# Exploring a minibinder's interface, mutation by mutation

The target is a cytoplasmic protein, or possibly one domain of it.

Target sequence: MNATREYCLSKRKATEDSPDGWNATCMRLNNKIFAIVNHEEGEKAAITLKCDPELALRLREEYPETIIPGYHMNKKHWNTVYIHKDVEQVQINKMIDWSYDLVLQSFSKKKQQELLY

Starting binder sequence: MSRRLLRIAENALERGYDLLPEDAEEAFRRGMELRREHNAAAAAAGDDDDGDVGLMDDDELYYRIDRLAEEIVRRRQQ

All structures and binding effects described here are computed predictions, not measurements.

## Arginine, phenylalanine and methionine in place of Asn11, Tyr63 and Arg67

The binder's Asn11 grazes the target, Tyr63 rests against target Trp22, Ile36, His72 and Met73, and Arg67 hydrogen-bonds to the target backbone at Gly21 and Trp22. What happens with arginine, phenylalanine and methionine in their respective places?

Predicted binding is essentially unchanged, so the starting sequence remains the working design. Phe63 keeps hydrophobic contacts, Met67 loses the backbone bonds, and Arg11 sits near the like-charged target Lys75. Their separate effects are unknown.

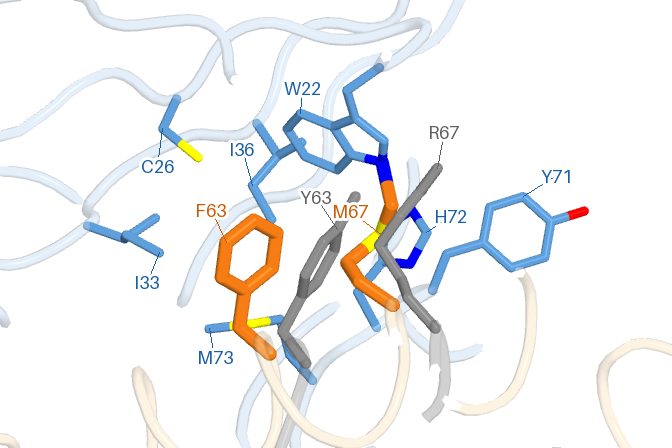
Phenylalanine and methionine in place of Tyr63 and Arg67 near target Trp22, Ile36 and His72, with old side chains gray, new ones orange and target residues blue. The close-ups each come from a single predicted structure, whose polar contacts are dashed; a bond that most other predictions lack is treated as absent in the text.

## Phenylalanine in place of Glu14

Glu14, in the binder's first helix, only brushes target Lys75. Does phenylalanine in its place make a difference?

The mutation is predicted to be tolerated, without benefit, and is not kept. The ring meets target Pro69, while binder His38 loses a hydrogen bond to target Asn31, so gain and loss may cancel.

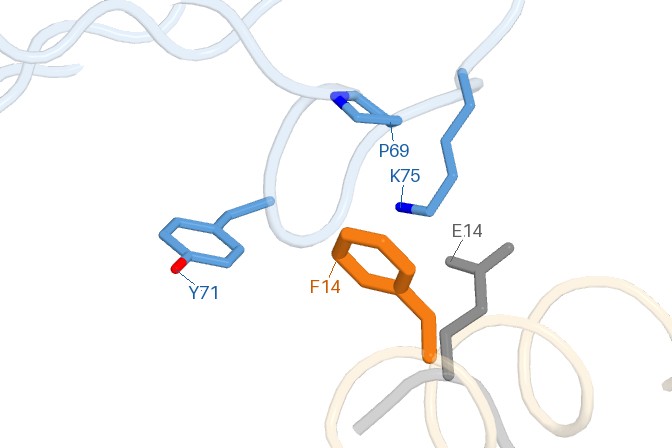
Phenylalanine in place of Glu14, with target Pro69, Tyr71 and Lys75.

## Tryptophan in place of Glu60

In the binder's third helix, Glu60 forms a salt bridge with target Arg28 and lies against Ile33. How does tryptophan fare here?

It is predicted to be severely damaging, and no reliable binding arrangement emerges. The bulky, uncharged ring cannot replace the salt bridge and may not fit.

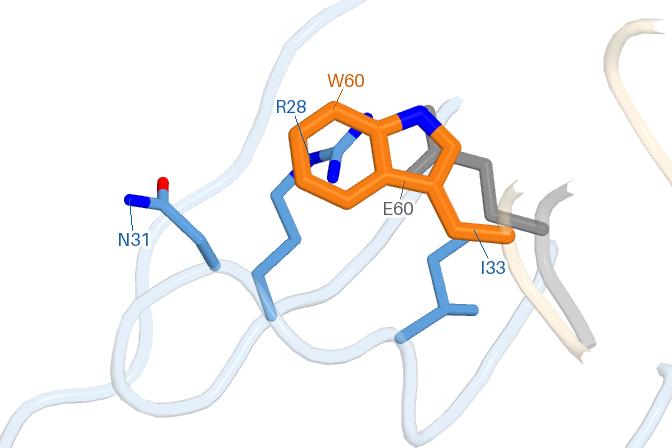
Tryptophan in place of Glu60, with target Arg28, Asn31 and Ile33.

## Glutamine, valine and glutamate in place of Arg7, Tyr63 and Asp66

The binder's Arg7 hydrogen-bonds to target Asn74, Tyr63 covers the hydrophobic patch around target Trp22, and Asp66 hydrogen-bonds to target His72. What if they become glutamine, valine and glutamate, respectively?

Predicted binding is improved, and this variant becomes the working design. Both hydrogen bonds disappear, but Val63 still touches target Trp22, His72 and Met73, and Glu66 leans on His72. Binder Tyr62 now reaches target His72 and Met73, and binder Asp52 reaches target Phe107. The binder may sit more snugly, though this variant alone cannot show which mutation matters.

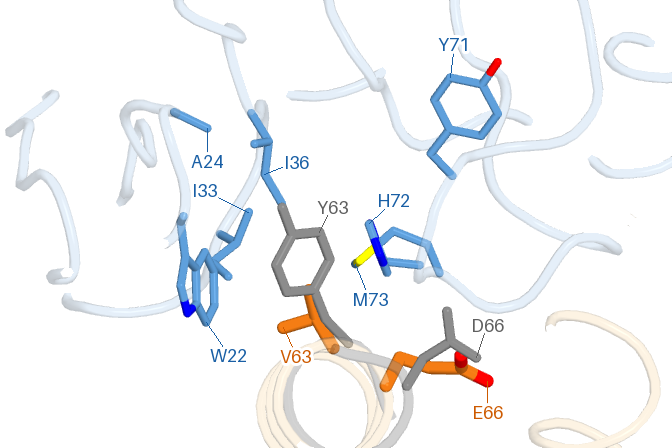
Valine and glutamate in place of Tyr63 and Asp66, with target Trp22, His72 and Met73.

## Tyrosine in place of Val63

The binder's Val63 contacts target Trp22, His72 and Met73. What does restoring only the tyrosine do?

The predicted effect is negative, so valine stays. Tyrosine keeps those partners and adds target Cys26, Ile33 and Ile36, but touching more need not mean fitting better. A compact hydrophobic side chain seems to suit this patch.

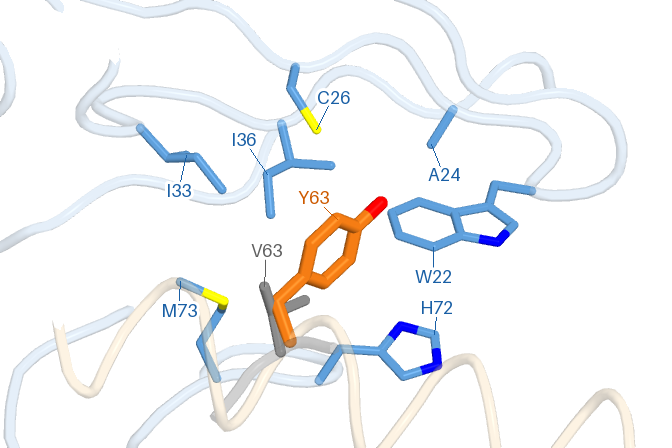
Tyrosine in place of Val63, with target Trp22, Cys26, Ile33 and Ile36.

## Phenylalanine, alanine and tyrosine in place of Ala12, Gly31 and Val63

The binder's Ala12 and Gly31, in the first and second helices, make no lasting target contact, while Val63 occupies the hydrophobic patch. How do phenylalanine, alanine and tyrosine do in their respective places?

The calculation disfavors the combination. Phe12 and Ala31 stay off the interface, and binder Tyr62 loses target His72 and Met73. Tyr63 is a plausible cause, given its result alone.

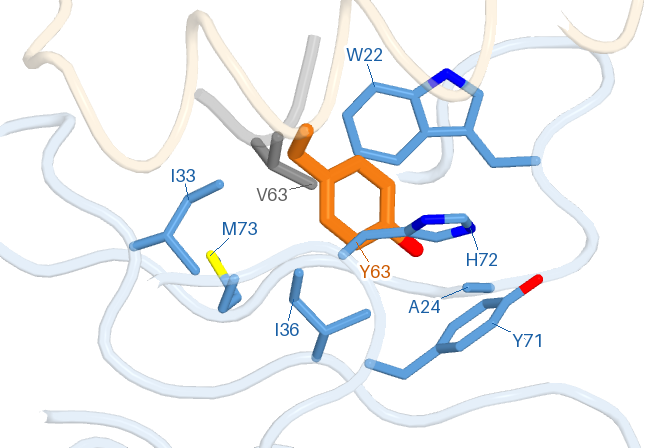
Tyrosine in place of Val63 in the combined variant, with target Trp22, Ile36, His72 and Met73.

## Proline in place of Leu19

Leu19 lies in a binder loop with no persistent target contact. Does proline in its place matter?

Predicted binding is reduced. Proline also stays clear of the target, yet binder Tyr62 and Val63 lose target His72, and Glu60 loses target Ile33. Its rigid backbone may alter how the helices sit.

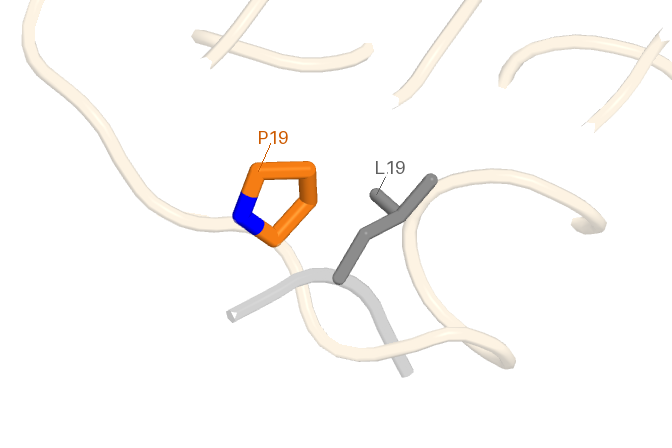
Proline in place of Leu19, with no target residue near enough to draw.

## Arginine in place of Glu70

Glu70, in the binder's third helix, hydrogen-bonds to target His72. What follows from reversing its charge with arginine?

This mutation is predicted to be harmful. Arg70 turns to target Trp22 and the backbone of Gly21, while binder Asp57 and Glu60 lose target Lys32 and Ile33, respectively. The new contacts apparently do not repay those losses and the missing His72 bond.

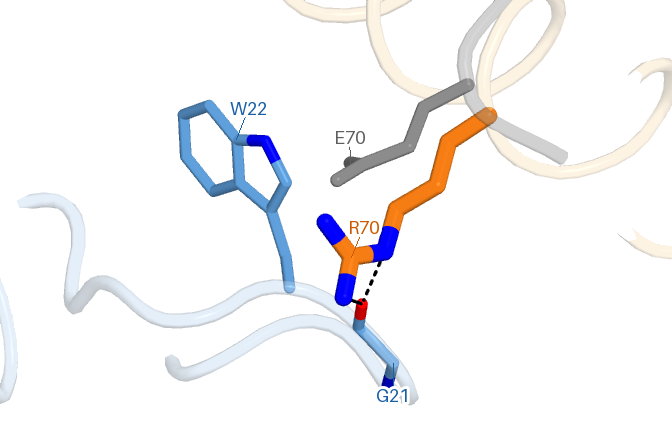
Arginine in place of Glu70 near target Gly21 and Trp22, with the old binder laid onto the new pose.

## Aspartate in place of Glu70

What if the same binder residue, bonded to target His72, becomes the shorter aspartate?

The calculation favors it, and Asp70 joins the working design. The His72 bond persists, although binder Asp50 loses one to target Ser108. The contacts do not explain the gain, but a shorter side chain may give up less freedom on binding.

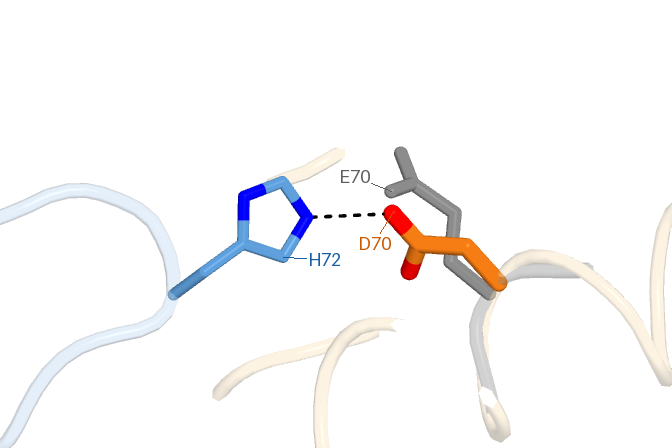
Aspartate in place of Glu70, with target His72.

## Isoleucine in place of Asp52

Asp52, in a binder loop, nestles against target Phe107 and Lys111 and hydrogen-bonds to the side chain and backbone of Ser108. How does hydrophobic isoleucine compare?

Predicted binding is sharply reduced. The binder shifts, and Ile52 trades those contacts for a backbone hydrogen bond to target Asn31. Aspartate's carboxylate probably anchors the loop in a way a hydrocarbon cannot.

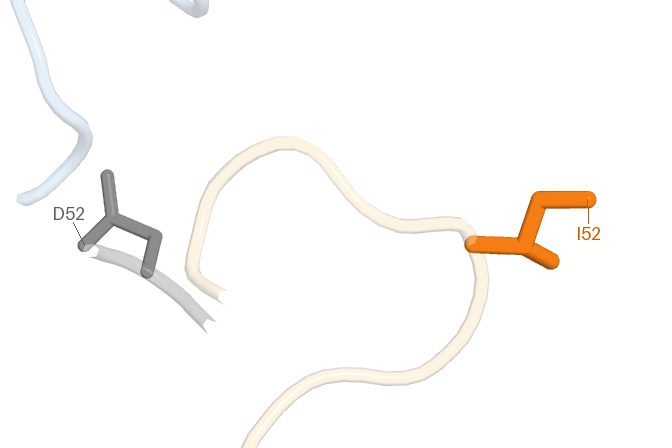
Isoleucine in place of Asp52, with the old binder laid onto the new pose and no target residue near enough to draw.

## Glycine in place of Glu66

The binder's Glu66 rests against target His72. What is the effect of glycine, which has no side chain?

The predicted effect is negative. Gly66 hardly reaches His72, and binder Arg15 and Tyr62 lose their packing against it too, despite new bonds to target Lys75. Glycine may also loosen the helix.

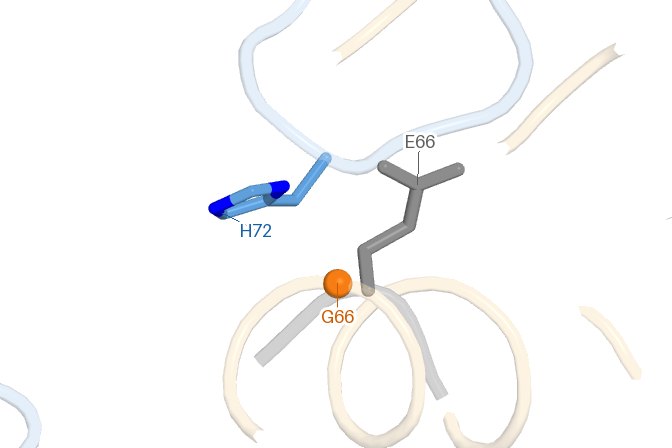
Glycine in place of Glu66, with target His72.

## Lysine in place of Asp52

The binder's Asp52 bonds to target Ser108 beside Phe107 and Lys111. What does positively charged lysine do here?

It is strongly disfavored by the calculation. Lys52 merely skims target Asn30 and Asn31. Its side chain cannot accept hydrogen bonds from Ser108 and may be repelled by target Lys111.

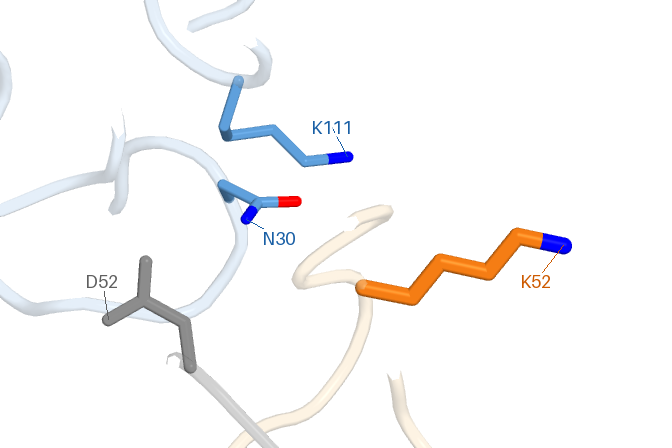
Lysine in place of Asp52 near target Asn30 and Lys111, with the old binder laid onto the new pose.

## Asparagine in place of Val63

The binder's Val63 sits among target Trp22, His72 and Met73. How does asparagine, similar in size but polar, perform?

It is predicted to be very harmful, and the binder cannot be placed with confidence. Small size seems insufficient, probably because burying an amide in this largely hydrophobic patch is costly.

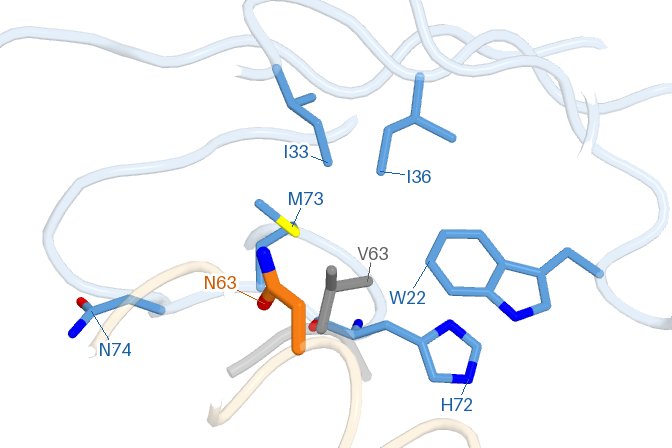
Asparagine in place of Val63, laid onto the earlier design's pose beside target Trp22, His72 and Met73.

## Aspartate in place of Glu66

The binder's Glu66 leans on target His72, a helical turn from binder Asp70. What happens when it returns to aspartate?

Predicted binding is reduced. Asp66 gains a hydrogen bond to His72 while Asp70 loses its own, suggesting that the two compete for the histidine.

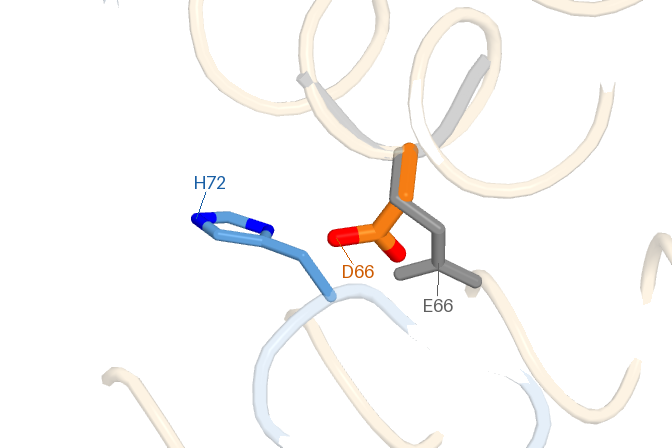
Aspartate in place of Glu66, with target His72.

## Leucine in place of Asp52

The binder's Asp52 engages target Phe107, Ser108 and Lys111. What about leucine, which branches similarly but is nonpolar?

The predicted effect is strongly negative. The binder shifts, leaving Leu52 only glancing contact with Lys111. As with isoleucine and lysine, the missing bonds to Ser108 are the likely cause.

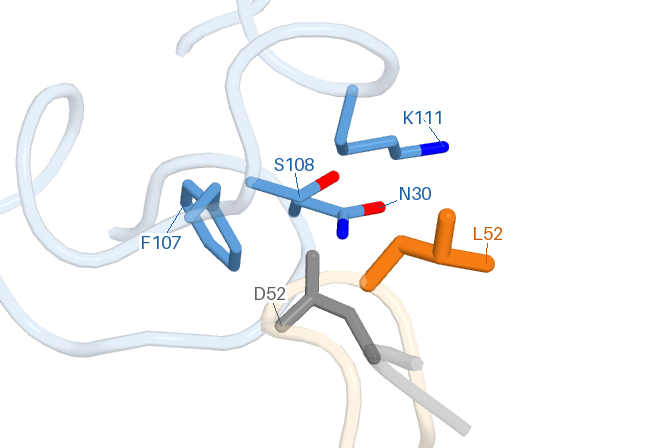
Leucine in place of Asp52, with target Phe107, Ser108 and Lys111.

## Arginine in place of Gln7

Gln7, in the binder's first helix, has no stable target contact. Does restoring arginine change anything?

It is predicted to be helpful and enters the working design. Arg7 has no stable target contact either, but binder Glu14 gains a salt bridge with target Lys75. The benefit may therefore be indirect.

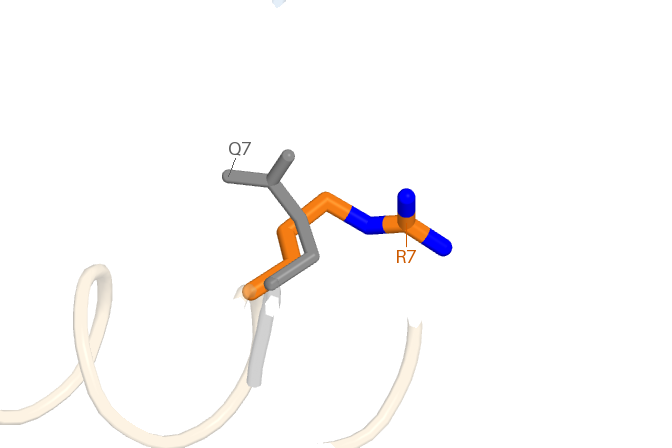
Arginine in place of Gln7, with no target residue near enough to draw.

## Glutamate in place of Arg67

The binder's Arg67 lies against target Trp22 and His72 and hydrogen-bonds to the Trp22 backbone. How does glutamate fare in its place?

Predicted binding is greatly reduced, and no dependable complex is found. Glutamate's side chain cannot donate that hydrogen bond, and its charge may repel binder Glu66 and Asp70.

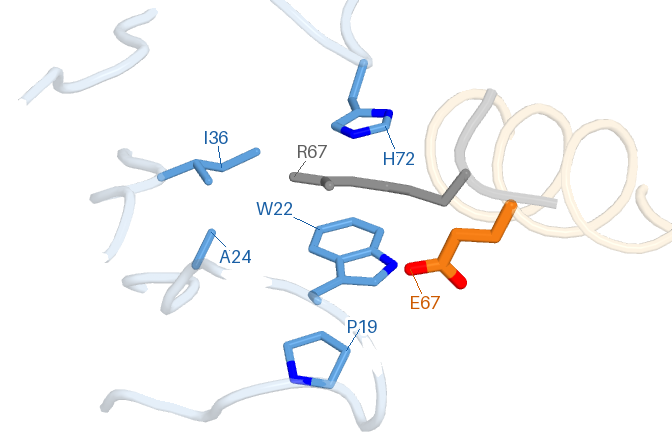
Glutamate in place of Arg67, with target Pro19, Trp22 and His72.

## The resulting design and what the predictions favor

The best design has valine in place of Tyr63, glutamate in place of Asp66 and aspartate in place of Glu70, with its original Arg7 restored. Its predicted binding is greatly improved over the start, and its interface is modelled with confidence.

Final binder sequence: MSRRLLRIAENALERGYDLLPEDAEEAFRRGMELRREHNAAAAAAGDDDDGDVGLMDDDELYVRIERLADEIVRRRQQ

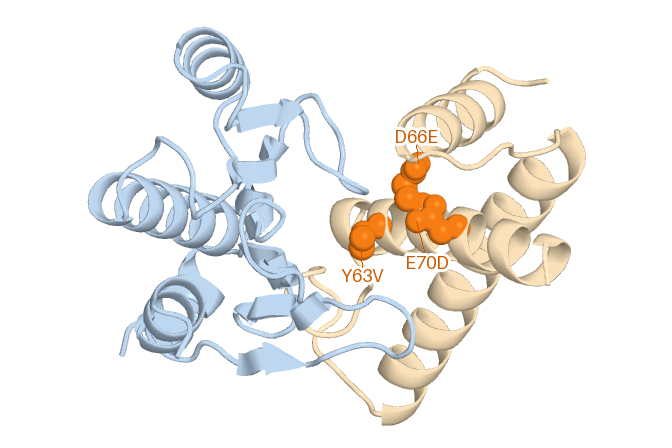
The final complex, with the target pale blue, the binder pale orange and side chains that differ from the start as orange spheres.

The predictions favor an interface carried by the binder's third helix and the loop before it. In the loop, they favor aspartate at 52, bonded to target Ser108. In the helix, they favor glutamate at 60 against target Arg28, compact hydrophobic valine at 63 among target Trp22, His72 and Met73, and arginine at 67 along Trp22, although methionine there is tolerated in one combination. Around target His72, they prefer glutamate at 66 for packing and aspartate at 70 for hydrogen bonding, with binder Arg15 and Tyr62 also in contact.

Binder Asp59 pairs with target Lys50 and bonds to Trp78, though no variant tests it. Arginine is favored over glutamine at 7 despite lacking a steady contact.

The predictions argue most strongly against hydrophobic or positive residues at 52, tryptophan at 60, a polar amide at 63 and negative charge at 67. They also disfavor tyrosine at 63, glycine or aspartate at 66, arginine at 70 and, away from the interface, proline at 19.